Changing a minibinder against an Adhaeribacter ACT domain protein

The target was an ACT domain-containing protein from Adhaeribacter, possibly just one domain of it. The site spanned a helix and the strand beside it, and the binder was a helical protein of 90 residues.

Target sequence: MSTKSQNNDLLKTPDETNQYIFVVESEDSLHISIRLYNIFSRRRIPVLDFQTSRLNGGERQRMLIIIEETKENVLKLQSQLLRQVEVITVNLFEPVSEKTGF

Starting binder: DLFFDLADLYDRLQTLRRRARRGEIEDEDFLTDEDLDALIAMVARAADRLEVAERRGEAPSRADRAIARILHRLARAAVEEMERALRRRQ

Folding the sequences together gives this model.
Amino acid sequence: MSTKSQNNDLLKTPDETNQYIFVVESEDSLHISIRLYNIFSRRRIPVLDFQTSRLNGGERQRMLIIIEETKENVLKLQSQLLRQVEVITVNLFEPVSEKTGF
Amino acid sequence: DLFFDLADLYDRLQTLRRRARRGEIEDEDFLTDEDLDALIAMVARAADRLEVAERRGEAPSRADRAIARILHRLARAAVEEMERALRRRQ
Repeated sequence: MSTKSQNNDLLKTPDETNQYIFVVESEDSLHISIRLYNIFSRRRIPVLDFQTSRLNGGERQRMLIIIEETKENVLKLQSQLLRQVEVITVNLFEPVSEKTGF
Repeated sequence: DLFFDLADLYDRLQTLRRRARRGEIEDEDFLTDEDLDALIAMVARAADRLEVAERRGEAPSRADRAIARILHRLARAAVEEMERALRRRQ
């Protein structure tokens, strides 16, 4: 009458981290860029790259954000980024190769 | 010099925060108090990490350099936009 919980530990996903790329489209507002960066900063997640560019017409911007994290955490972060006001899309990609940059 | 540039941006951000808190600015180009506070804290931390490395005679880590470069870009853009908004209201 005792030994029940030992198998649950075997169901955890690996803690392996990888580089992930978020491509975020939002309204063209600098406060959105700052707010999104702070989401990573508060969690002490290293941001390896964060670039912004204006899209045609100037009402939208695109942010490219590269972080190193686990798959599980990046999926949670993707959801959190999508919930931010003025964010339109958040696409998640794995990097292809360090030799080619993006 | 990246540290010097961050220190300058920190000072300008503090000035802008002071003016915003006094109600001098109602402009959609201005950061909210929360976002401005967060940016100031992040810039200060990035500058401090660079200064610590220099005092030890070491190169800053790759991560600390990347963070500092990113925050330099973001903070510079924010400062220039807010300062421009202030000049426009003159």

At the start, the binder's second helix lay along the target's Ile34, Arg35, Tyr37, Asn38 and Ser41. Its third helix also covered Tyr37 and reached the target's Leu30, Val47, Asp49 and Phe50. Every structure and binding effect here was computed, not measured. Each round changed the best binder so far, called the parent.

Round 1. When valine was introduced in place of Ala7, predicted binding held about steady. Neither side chain, on the binder's first helix, made lasting contact with the target. A backbone hydrogen bond appeared between binder Phe30 and target His31 without evident benefit, and the parent stayed.

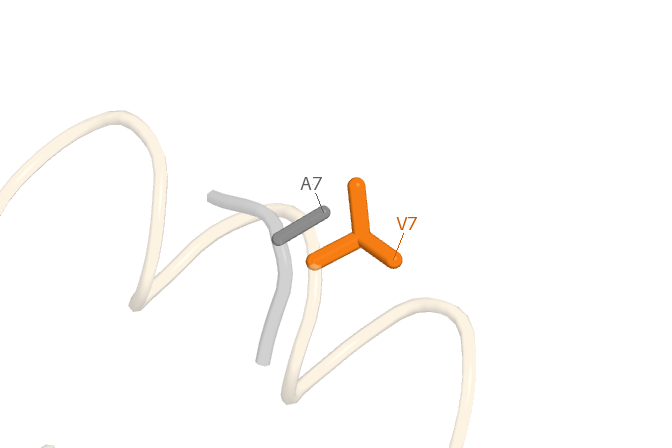
Valine (orange) in place of Ala7 (gray), with no target residue, blue in these close-ups, near enough to draw. Throughout, dashed lines are the polar contacts of just the one model drawn; the discussion ignores those that don't recur across predictions.

Round 2. The variant with valine in place of Ala66 was predicted to bind more strongly. On the third helix, alanine had only grazed the target's Val47 and Leu48, while valine rested against Leu48. Its extra methyl groups plausibly improved that hydrophobic fit, although contacts around target Leu30 also shifted. This became the parent.

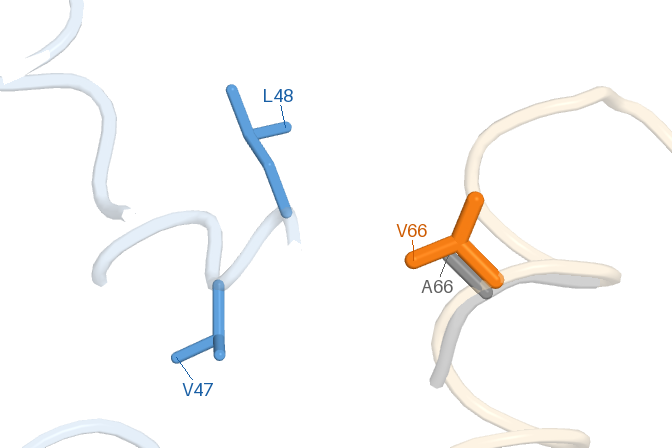
Valine in place of Ala66, with target Val47 and Leu48.

Round 3. Alanine in place of Val66, arginine in place of Ile67 and glutamate in place of Arg69 were together predicted to leave the binder better able to bind. The restored alanine now sat against target Leu48, position 67 still only brushed target Tyr37, and position 69 still had no steady partner. These contacts did not explain the gain, and no single change could be credited. All three were carried forward.

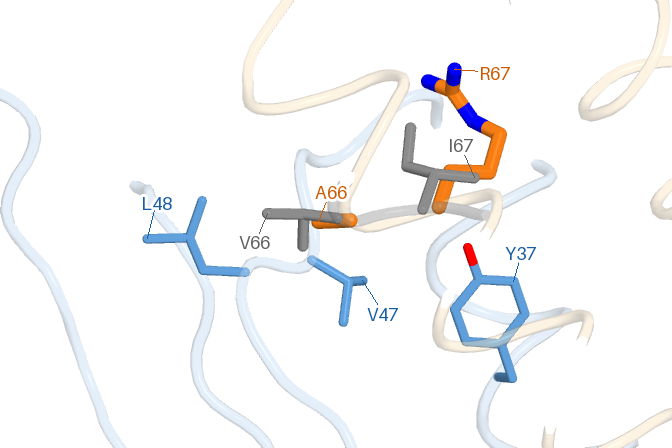
Alanine in place of Val66 and arginine in place of Ile67, with target Tyr37, Val47 and Leu48.

Round 4. With serine in place of Ala66, modelled binding declined sharply. Serine traded alanine's nonpolar contact with target Leu48 for a hydrogen bond to that residue's backbone. A hydroxyl must shed water to enter an interface, and the new bond may not have repaid that cost. Alanine stayed.

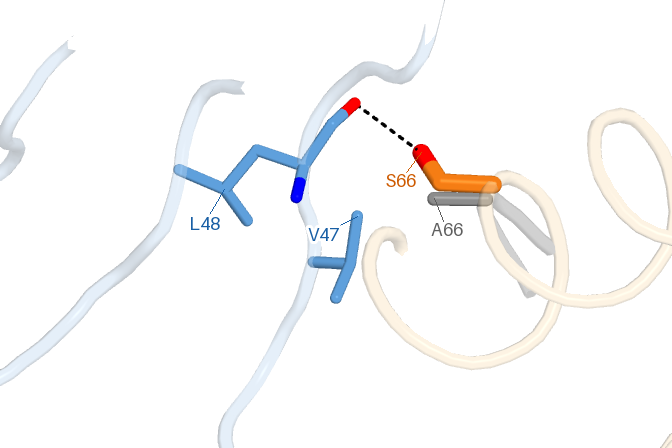
Serine in place of Ala66, with target Val47 and Leu48.

Round 5. The variant with valine in place of Leu71 was expected to bind far less strongly. Both third-helix side chains met target Tyr37, but binder Ile70 lost touch with target Val47. Valine is shorter and less comfortable in a helix, so it may have loosened the fit. The change was dropped.

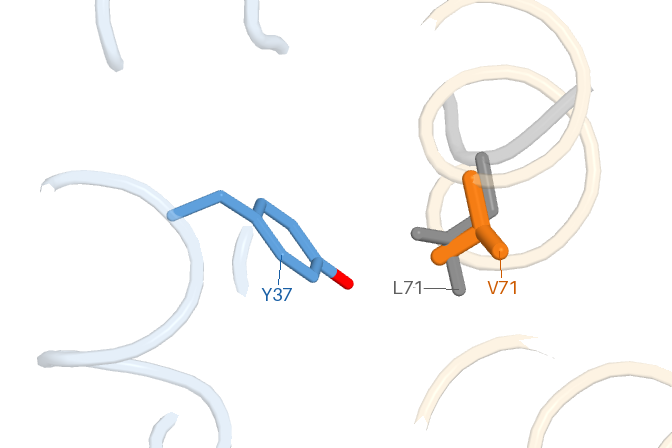
Valine in place of Leu71, with target Tyr37.

Round 6. Glycine in place of Ala66 was expected to leave the binder less able to bind, and was not kept. The contact with target Leu48 vanished along with the methyl group, and glycine also tends to destabilize helices. Together with the valine and serine results, this suggested that the spot suited a small nonpolar side chain.

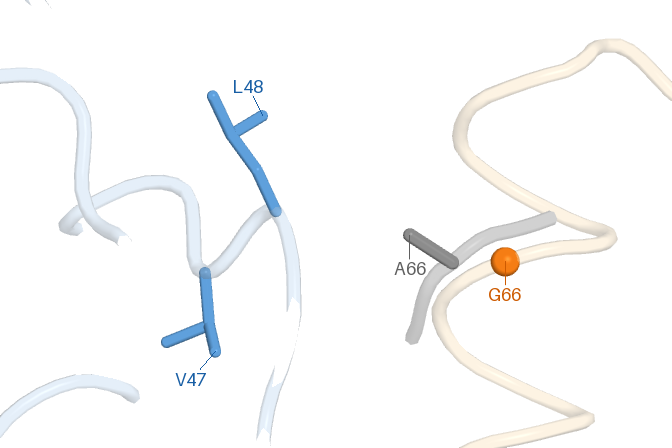
Glycine in place of Ala66, with target Val47 and Leu48.

Round 7. When leucine went in place of Arg62, computed binding held roughly steady. In this parent the third-helix arginine only skimmed the target's Gln19 and Leu48, and leucine made no lasting contact, so there seemed little to lose. Arginine remained.

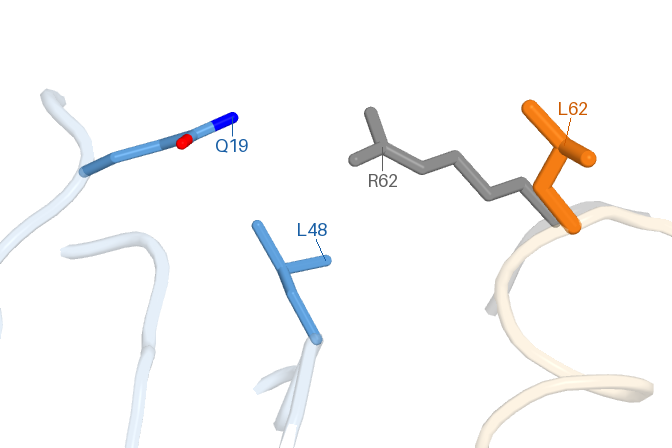
Leucine in place of Arg62, with target Gln19 and Leu48.

Round 8. The variant with asparagine in place of Leu31 was predicted to bind more strongly. This loop leucine had leaned on the target's His31 and Ile34, whereas asparagine had no steady partner. Elsewhere, binder Asp35 settled against target Arg35, and binder Arg45 no longer sat near the like charge of target Arg44. The benefit may therefore have been indirect, with a polar loop residue letting the binder seat differently. Asn31 was carried forward.

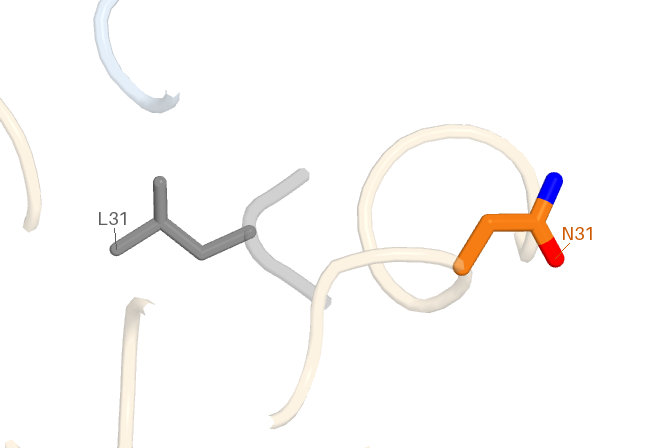
Asparagine in place of Leu31, with the old binder overlaid on the new pose and no target residue near enough to draw.

Round 9. Valine in place of Ala63 was predicted to leave the binder better able to bind. Alanine had made no steady contact from this part of the third helix, but valine reached Pro46 in a target loop. Proline's ring offers a nonpolar surface, so added hydrophobic contact was a likely reason. This became the parent.

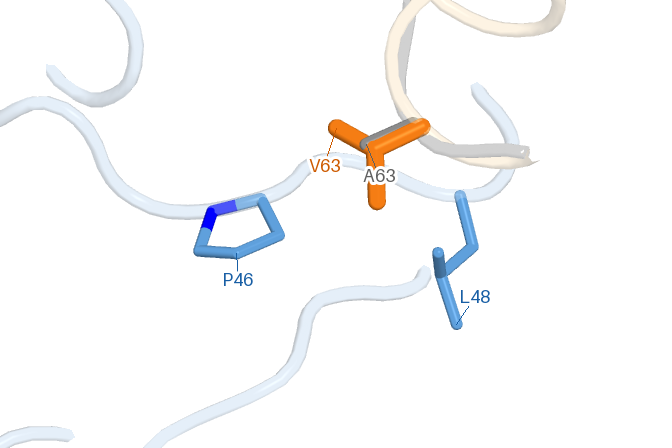
Valine in place of Ala63, with target Pro46 and Leu48.

Round 10. When phenylalanine was introduced in place of Asp35, predicted binding declined. From the second helix, aspartate had formed a hydrogen bond with target His31 and a salt bridge with target Arg35. The ring lay against the target's His31 and Ile34 but replaced neither bond, and binder Arg45 again approached target Arg44. Aspartate stayed.

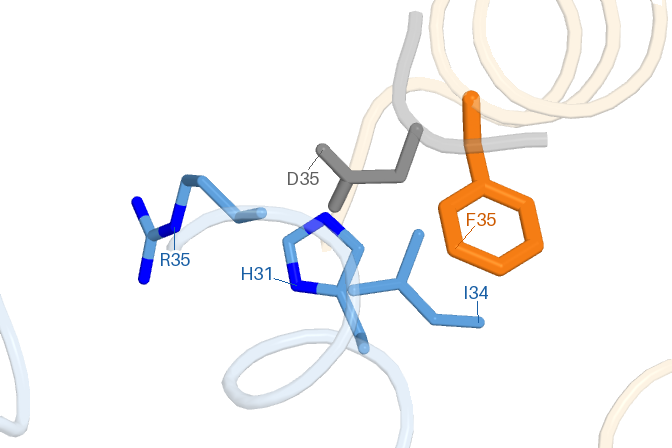
Phenylalanine in place of Asp35, with target His31, Ile34 and Arg35.

Round 11. The variant with serine in place of Asp35 was computed to bind less strongly, and was set aside. Serine touched target His31 but lost both the hydrogen bond and the salt bridge. Since a large nonpolar and a small polar replacement had both cost something, the carboxylate itself seemed to matter.

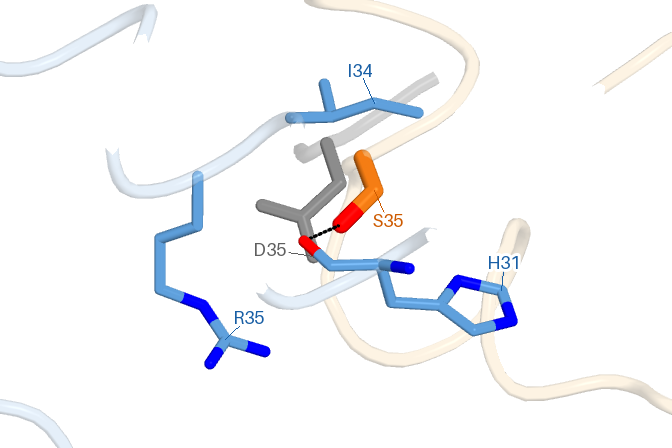
Serine in place of Asp35, with target His31, Ile34 and Arg35.

Round 12. Phenylalanine in place of Leu39 was expected to leave the binder much less able to bind. Both second-helix side chains contacted target Ile34, and binder Asp35 even gained a backbone hydrogen bond with target Asn38. The contacts did not account for the loss, though a rigid ring may have fitted poorly there. Leucine was retained.

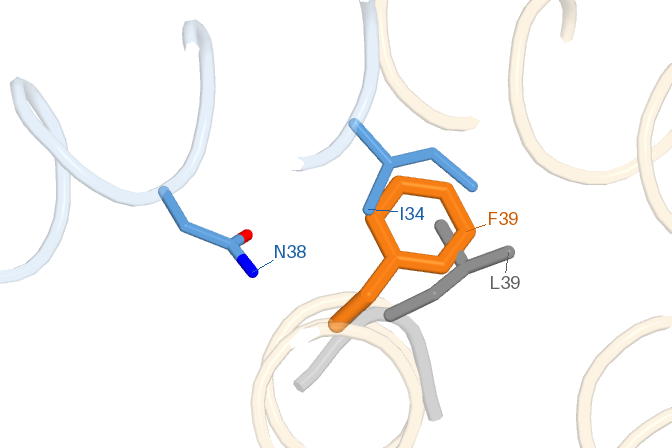
Phenylalanine in place of Leu39, with target Ile34 and Asn38.

Round 13. With phenylalanine in place of Ile70, modelled binding declined. From the third helix, isoleucine had spanned the target's Tyr37, Asp49 and Phe50. The ring kept the aromatic partners but lost Asp49, while binder Leu74 moved off Tyr37 onto the target's Ser33 and Ile34. The extra bulk apparently disturbed the neighbouring fit, and the parent stayed.

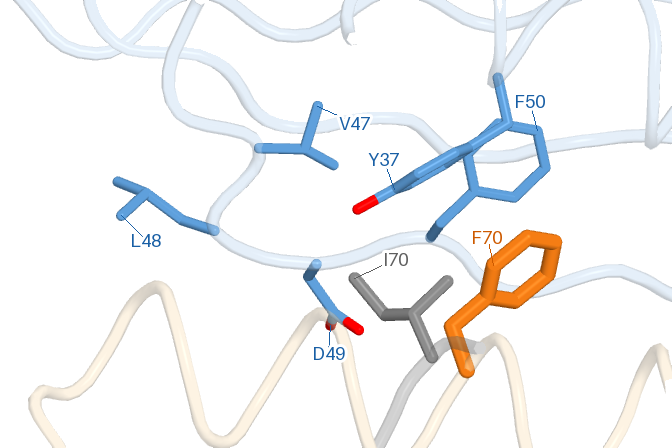
Phenylalanine in place of Ile70, with target Tyr37, Val47, Leu48, Asp49 and Phe50.

Round 14. The variant with serine in place of Met42, isoleucine in place of Arg62 and glycine in place of Val63 was predicted to bind far less strongly. On the second helix, methionine had covered the target's Tyr37, Asn38 and Ser41, while serine offered only a hydrogen bond to Ser41. In this parent, Arg62 lay against target Leu48 and formed a salt bridge with target Glu68, and isoleucine did neither. Glycine gave up target Pro46, and binder Asp35 lost its bond to target His31. The blame could not be divided, and none of the changes was kept.

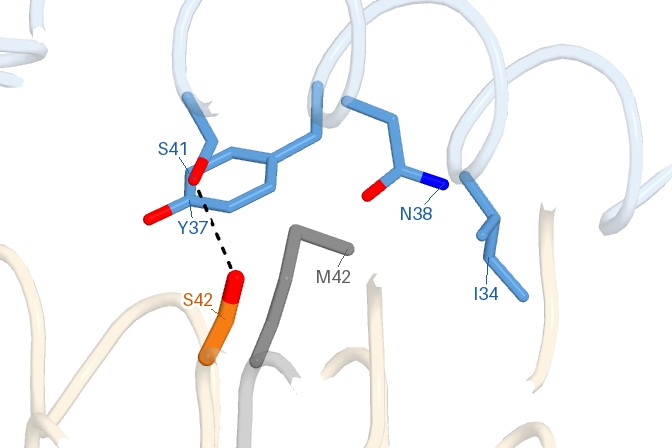
Serine in place of Met42, with target Ile34, Tyr37, Asn38 and Ser41.

Round 15. Methionine in place of Leu71 was predicted to leave the binder about as able to bind. It rested against target Tyr37 as leucine had. Unlike valine, methionine is long and at home in a helix, which might explain why it was tolerated. The parent kept leucine.

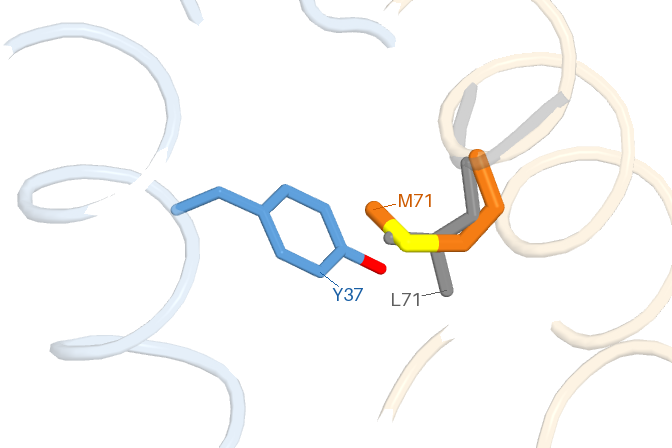
Methionine in place of Leu71, with target Tyr37.

Round 16. When tyrosine in place of Arg62, valine in place of Arg67 and isoleucine in place of Arg73 were introduced together, computed binding declined steeply. Tyrosine lost the salt bridge to target Glu68 and only grazed target Leu48, while position 67 remained marginal. Isoleucine lost Arg73's salt bridge to target Asp49 and its hydrogen bond to the backbone of target Phe50. Losing these polar links was a plausible cause, though no change was isolated. The arginines stayed.

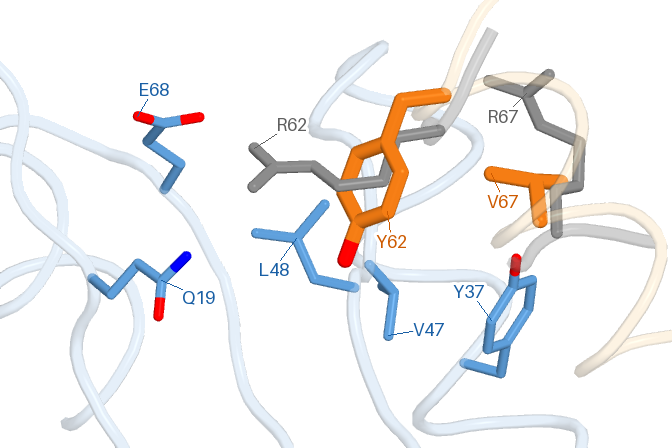
Tyrosine in place of Arg62 and valine in place of Arg67, with target Gln19, Tyr37, Val47, Leu48 and Glu68.

Round 17. The variant with histidine in place of Met42 was expected to bind less strongly, and was discarded. Histidine still touched the target's Tyr37 and Ser41 and added hydrogen bonds to Asn38 and Ser41. Methionine's flexible nonpolar chain may simply have suited this surface better than a polar ring.

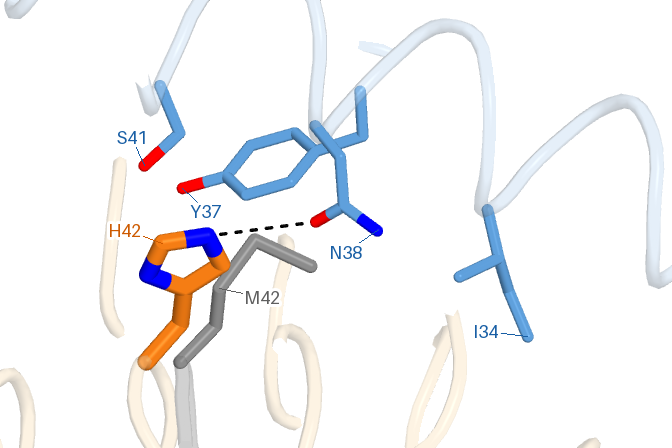
Histidine in place of Met42, with target Ile34, Tyr37, Asn38 and Ser41.

The best design came from round 9 and differed from the start at Asn31, Val63, Arg67 and Glu69. It was predicted to bind far better than the starting binder, with a confidently modelled interface.

Final binder: DLFFDLADLYDRLQTLRRRARRGEIEDEDFNTDEDLDALIAMVARAADRLEVAERRGEAPSRVDRARAEILHRLARAAVEEMERALRRRQ

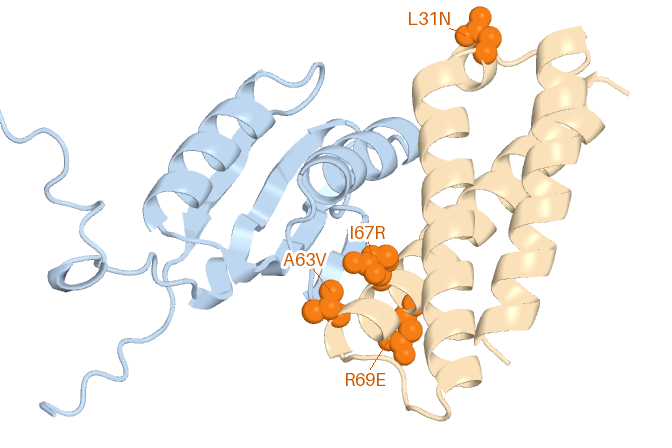
The final complex, with the target pale blue, the binder pale orange and the side chains that differ from the start as orange spheres.

Overall, the predictions favored a nonpolar core around target Tyr37, made from the binder's Met42, Ile70, Leu74 and a leucine or methionine at 71, with Leu39 against target Ile34. They also favored alanine or valine at binder position 66 against target Leu48, valine at 63 against target Pro46, and asparagine over leucine at 31.

Around that core, the preferred design paired opposite charges. Binder Asp35 with target Arg35 had the clearest support. Binder Arg73 with target Asp49, and binder Arg62 with target Glu68, looked useful but were broken only alongside other changes.

In the binder, the predictions argued against phenylalanine at 39 or 70, valine at 71, glycine at 66 and removing the acid at 35. They also disfavored serine at 66 and histidine at 42, even though both added hydrogen bonds.